The target was a bacterial coenzyme A disulfide reductase, possibly just one domain of it: MWAAGDCAETFHLVSRRPAYIPLGTTANKQGRICGINIGGGYARFPGVVGTAITKFCQTEIARTGLSEREAQALGFEYGVARIEDRTRARYYPDSARIVVKLLAEKGSGRLLGAQIVGGPGAGKRIDVVAAALHAGMRVDEFMYLDLAYAPPFSPVWDPLLIAARKAAEQV

The starting binder was a nanobody of 116 residues: QVQLVESGGGLVQPRGSLRLSCAASGFTDDYIVYSWYRQAPGKEREMVSTIISEIGYTNYSDSVKGRFTISRDNAKNTVYLHMNSLKPEDTAVYYCNAWNPGLNPWGQGTQVTVSS

Both chains are numbered sequentially, without an antibody numbering scheme. Every structure and every effect on binding here was predicted by computer, and none was measured.

The site lay largely on the target's strands, where nonpolar Phe56, Ile61, Val99 and Val117 sat among charged Arg63, Arg82, Arg97 and Lys101. The binder's CDR2 lay against the valines and their basic neighbours, CDR1 reached Ile61, Arg63 and helical Arg69, and CDR3 touched Phe56. Each trial altered the working design, meaning the best so far.

## Trial 1: Tyr31Leu

The Tyr31Leu variant was predicted to associate with the target more readily than the starting design. In CDR1, tyrosine had rested against the target's Ile61, Arg63 and Gln115, and leucine kept only the last two. Meanwhile, the binder's Tyr57 gained contact with target Val99 and Gly118, so the benefit may have come from a better fit nearby. The change was carried forward.

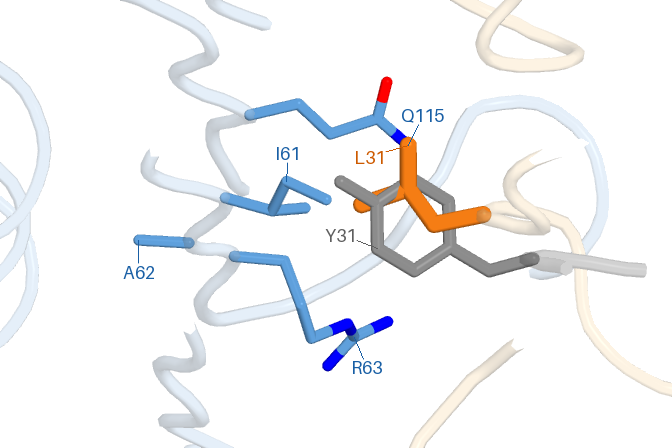
Tyr31Leu beside target Ile61, Ala62, Arg63 and Gln115, with the old side chain gray, the new one orange and target residues blue. Only one of the repeated predictions is pictured each time, with dashes for its possible hydrogen bonds; the discussion ignores those that don't recur across predictions.

## Trial 2: Val33Ala

Val33Ala, placed in the working design, left predicted binding about where it was. This CDR1 valine touched the target's Phe56, and so did alanine, which suggests that the extra methyl groups contributed little. Valine stayed.

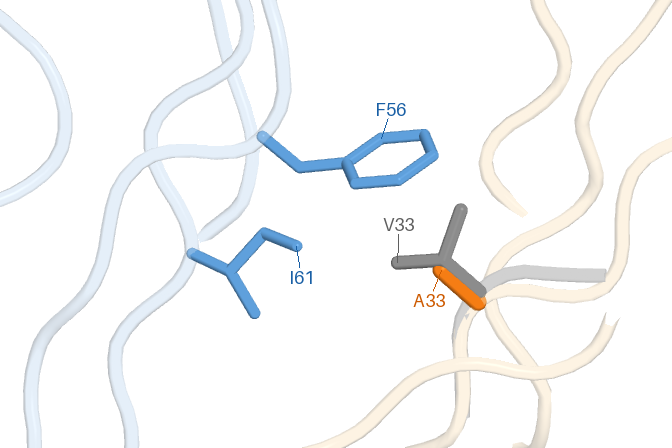
Val33Ala with target Phe56 and Ile61.

## Trial 3: Tyr57Phe

The Tyr57Phe variant was one to drop, with weaker predicted binding. In CDR2, tyrosine had spread across the target's Thr59, Arg97, Val99, Val117 and Gly118, while phenylalanine kept only Arg97 and Val117. The binder's Glu54 also lost a hydrogen bond to the backbone of target Glu68. The missing hydroxyl may have supplied reach or polarity that helped seat the ring.

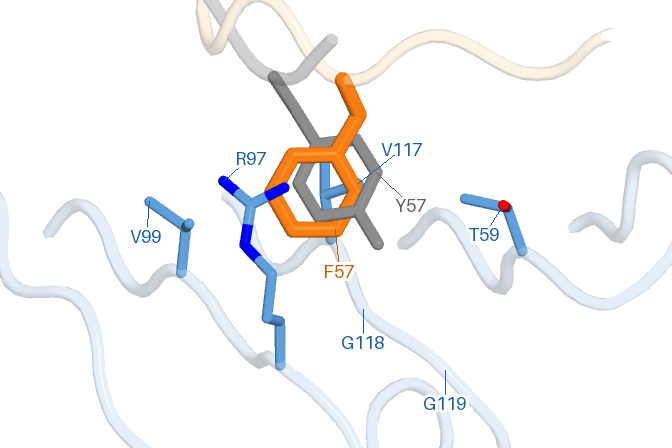
Tyr57Phe among target Thr59, Arg97, Val99, Val117, Gly118 and Gly119.

## Trial 4: Tyr57Thr

Relative to the working design, Tyr57Thr made a poorer predicted binder. Threonine only grazed the target's Thr59 and Arg97, and the backbone of binder Ile55 lost its hydrogen bond to target Arg82. A hydroxyl on so short a side chain apparently could not replace a broad ring.

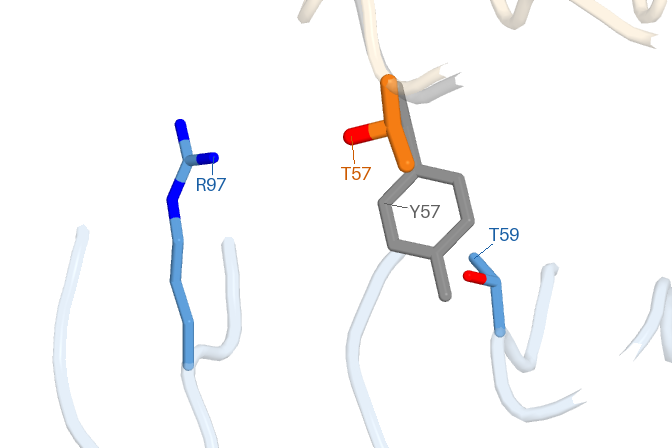
Tyr57Thr near target Thr59 and Arg97, with the old binder laid onto the new pose.

## Trial 5: Val33Tyr

With Val33Tyr, the binder was expected to associate less readily than the working design. Tyrosine kept valine's contact with target Phe56 and added Ile61, but the binder's Glu54 lost a hydrogen bond to target Gln115, and its Tyr57 left Gly118. The bulky ring may have disturbed the seating of CDR2. The change was set aside.

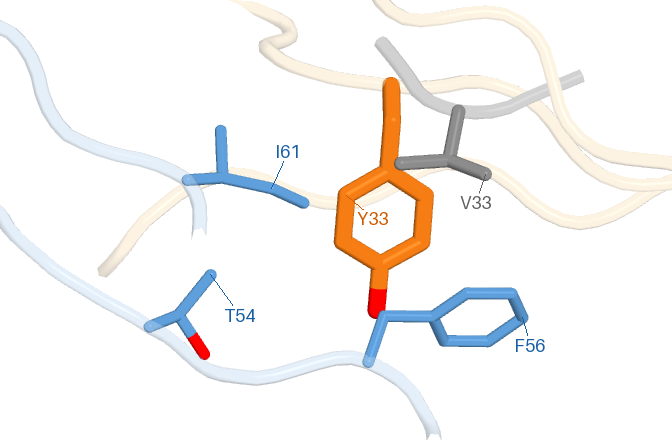
Val33Tyr with target Thr54, Phe56 and Ile61.

## Trial 6: Leu31Phe

Introducing Leu31Phe hardly moved predicted binding. Phenylalanine kept leucine's contacts with target Arg63 and Gln115 and regained Ile61, while the binder's Tyr57 slipped off Val99. Since a ring was tolerated, the original tyrosine's drawback may have been its hydroxyl more than its bulk. Leucine stayed.

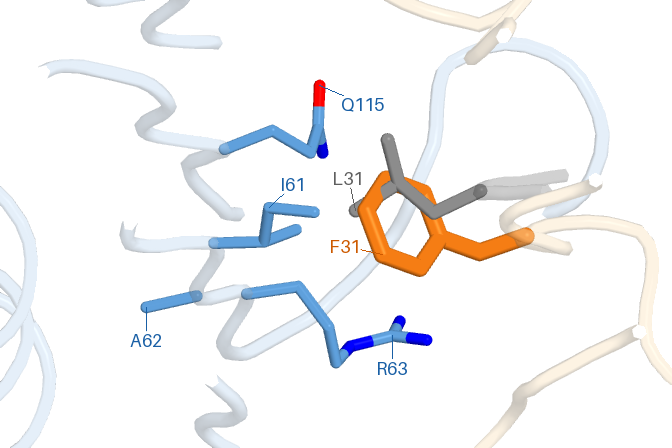
Leu31Phe beside target Ile61, Ala62, Arg63 and Gln115.

## Trial 7: Ile55Asp

Ile55Asp was a change to discard, as modelled binding weakened. This CDR2 isoleucine had nestled against the target's Val99, Lys101, Gln115 and Val117, with its backbone hydrogen-bonded to Arg82. Aspartate traded all that for a salt bridge to target Arg97, and the pose shifted. An exposed charge pair probably could not repay the lost nonpolar packing.

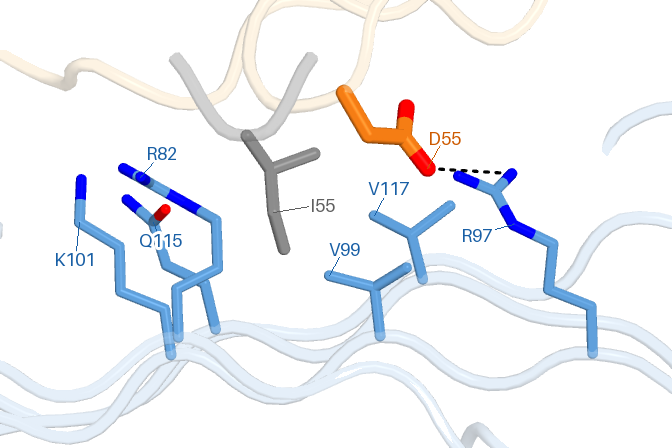
Ile55Asp among target Arg82, Arg97, Val99, Lys101, Gln115 and Val117.

## Trial 8: Tyr57Trp

Against the working design, Tyr57Trp gave a roughly equivalent predicted binder. Tryptophan covered the same target residues as tyrosine, namely Thr59, Arg97, Val99, Val117 and Gly118, while CDR1 exchanged some contacts. Both side chains are large aromatics with a hydrogen-bond donor, which may be what suits this partly polar patch. Tyrosine was retained.

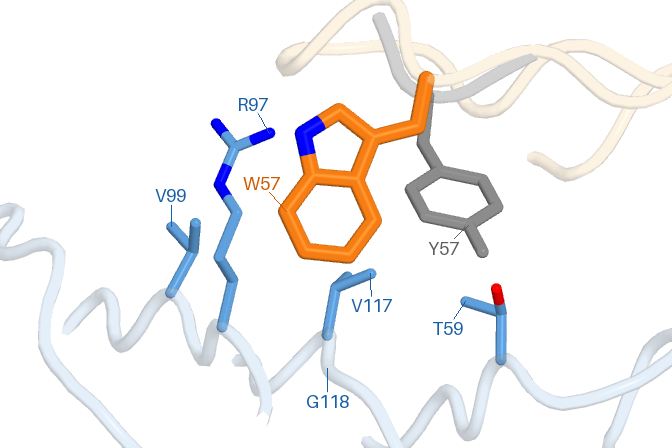
Tyr57Trp against target Thr59, Arg97, Val99, Val117 and Gly118, with the old binder laid onto the new pose.

## Trial 9: Tyr57Arg

The Tyr57Arg variant was predicted to associate far less readily than the working design. No reliable placement of the binder emerged, so there were no new contacts to read. Plausibly, losing the ring and bringing a positive charge close to the target's Arg97 both hurt. The change was rejected.

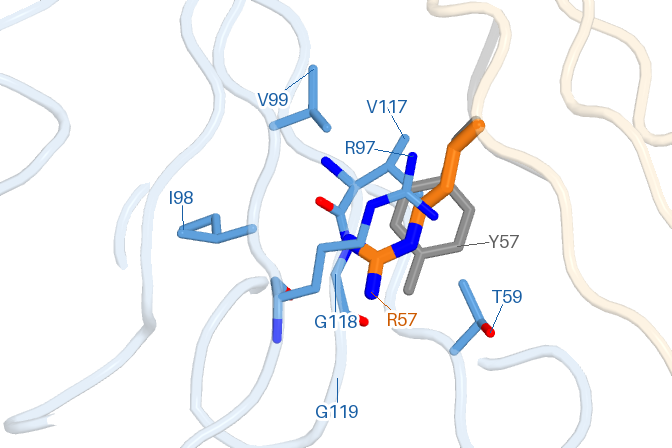
Tyr57Arg laid onto the earlier design's pose, near target Thr59, Arg97, Ile98, Val99, Val117, Gly118 and Gly119.

## Trial 10: Asp29Glu

Asp29Glu, placed in the working design, shifted predicted binding favorably. The backbone of this CDR1 aspartate had hydrogen-bonded to the target's Arg69, which glutamate merely brushed, and the binder's Asp30 lost a hydrogen bond to target Ser67. These contacts did not explain the gain. Glu29 joined Leu31 in the working design.

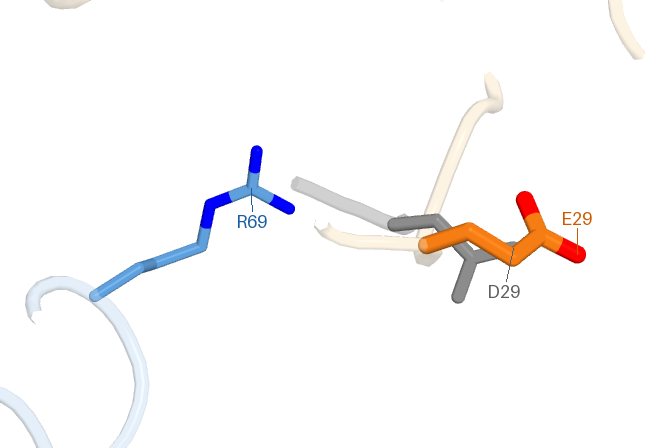
Asp29Glu beside target Arg69.

## Trial 11: Tyr57Arg

Tyr57Arg, now alongside Glu29, was one to drop, with far weaker predicted binding. Again, tyrosine's broad contact around target Arg97 and Val117 gave way to a complex that could not be modelled with confidence. The altered CDR1 did nothing evident to rescue it.

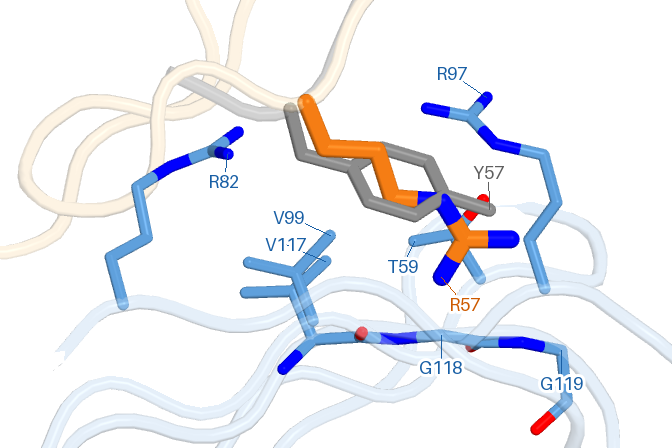
Tyr57Arg laid onto the earlier design's pose, near target Thr59, Arg82, Arg97, Val99, Val117, Gly118 and Gly119.

## Trial 12: Pro101Ser

Compared with the working design, Pro101Ser made a poorer binder in the prediction. This CDR3 proline had leaned on the target's Thr54, which serine scarcely reached. Proline offers a nonpolar ring and restrains the backbone, and either could have mattered. It stayed.

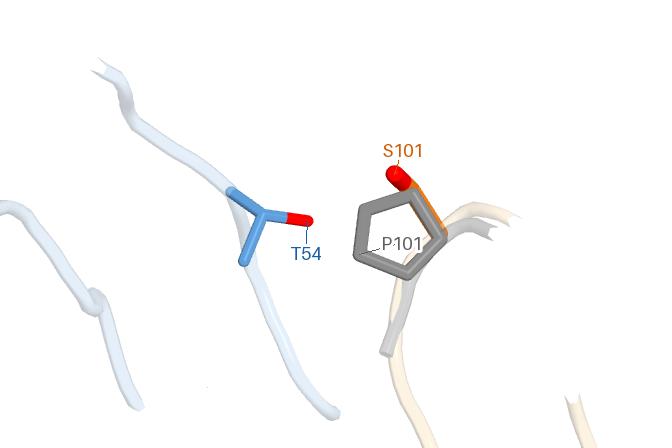
Pro101Ser beside target Thr54.

## Trial 13: Gly56Asn

The Gly56Asn variant was computed to associate less readily than the working design. In CDR2, glycine had only skimmed the target's Arg82, whereas asparagine made a backbone hydrogen bond to it. However, the binder's Asp30 and Glu54 lost hydrogen bonds to target Gln115, and its Tyr57 left Gly118. The loop may need glycine's small size or flexibility, and glycine was kept.

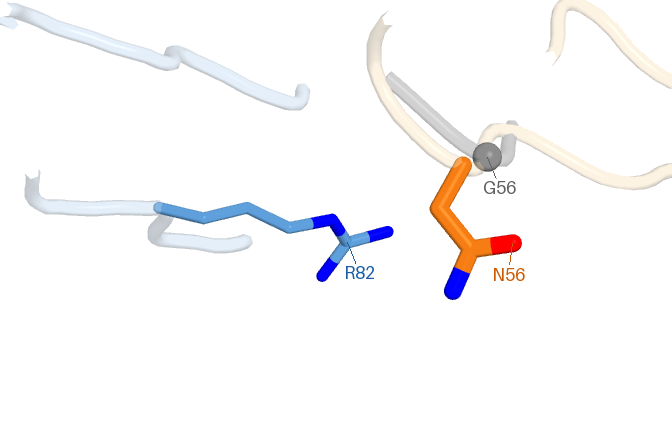
Gly56Asn beside target Arg82.

## Trial 14: Val33Pro

Putting Val33Pro into the working design moved predicted binding in its favor. Proline kept valine's contact with target Phe56 and added Phe11 as the pose shifted. The binder's Trp99 gained target Thr10 and Phe11, and its Thr50 met Phe56, although its Pro101 left Thr54. A compact, rigid ring may have helped the binder settle against both phenylalanines. The change was carried forward.

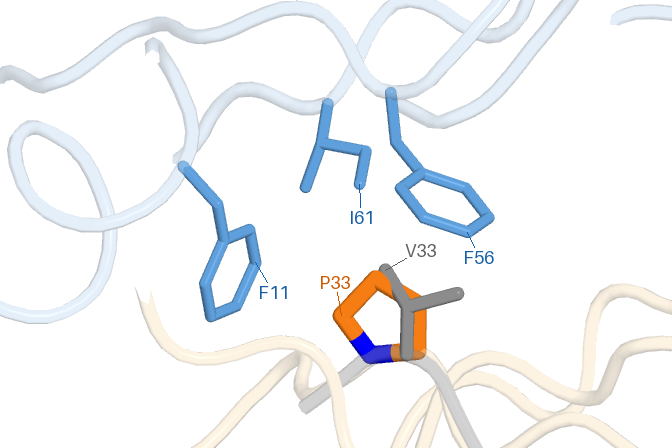
Val33Pro with target Phe11, Phe56 and Ile61, with the old binder laid onto the new pose.

## Trial 15: Tyr57Ile

The Tyr57Ile variant was one to leave behind, with lower predicted affinity. Of tyrosine's partners on the target, isoleucine kept only Arg97, and the binder adopted a different pose. Nonpolar character alone seemed insufficient to span this patch.

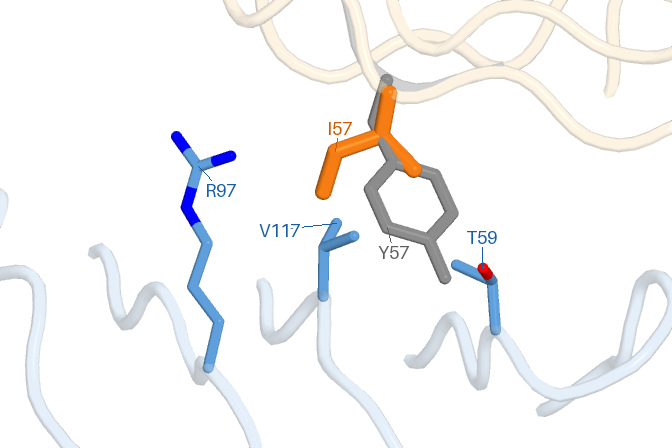
Tyr57Ile near target Thr59, Arg97 and Val117, with the old binder laid onto the new pose.

## Trial 16: Asn59Phe

Relative to the working design, Asn59Phe yielded a poorer predicted binder. This CDR2 asparagine had hydrogen-bonded to the target's Thr59, whereas phenylalanine lay against Thr59 and Phe56. The pose shifted, and the binder's Trp99 lost target Thr10 and Phe11 while its Pro101 lost His12. The new packing apparently did not make up for those losses, so asparagine stayed.

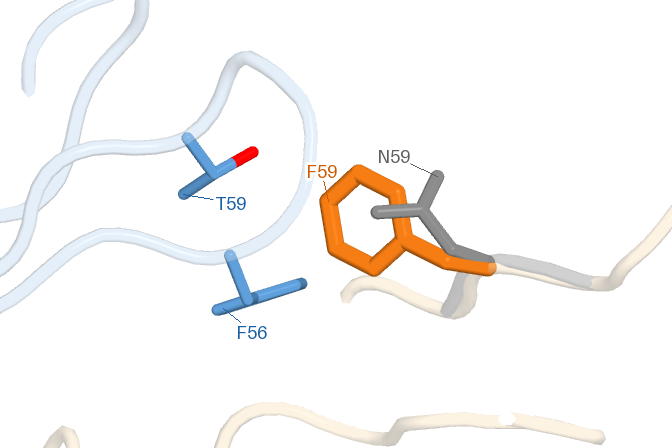
Asn59Phe with target Phe56 and Thr59, with the old binder laid onto the new pose.

## The final design

The best design overall carried Asp29Glu + Tyr31Leu + Val33Pro, all in CDR1. It was predicted to bind far better than the starting design, with a confidently modelled interface.

Its sequence was: QVQLVESGGGLVQPRGSLRLSCAASGFTEDLIPYSWYRQAPGKEREMVSTIISEIGYTNYSDSVKGRFTISRDNAKNTVYLHMNSLKPEDTAVYYCNAWNPGLNPWGQGTQVTVSS

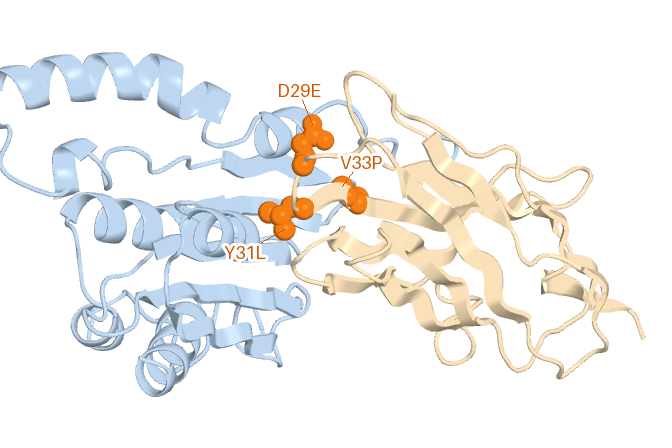
The whole final complex, with the target pale blue, the binder pale orange and side chains that differ from the start as orange spheres.

## What this target wants

The predictions favored a CDR2 anchored on the target's Val99 and Val117, with nonpolar isoleucine at binder position 55, glycine at 56, and tyrosine or tryptophan at 57. Binder Asn59 added a hydrogen bond to target Thr59.

In CDR1, they favored leucine or phenylalanine at 31, against target Arg63 and Gln115, and proline at 33, against Phe11 and Phe56. Glutamate was preferred at 29, for unclear reasons. In CDR3, Pro101 was preferred to serine, and Trp99 covered target residues 7 to 11 and Phe56. Trp99 was never varied, nor were the binder's Asp30 and Glu54, which formed salt bridges to target Arg69 and Lys101, so their importance was untested.

The predictions argued most strongly against arginine at binder position 57. They also disfavored smaller side chains there, aspartate at 55, asparagine at 56, and bulky aromatics at 33 or 59. A new local contact was no guarantee of progress when the rest of the interface loosened around it.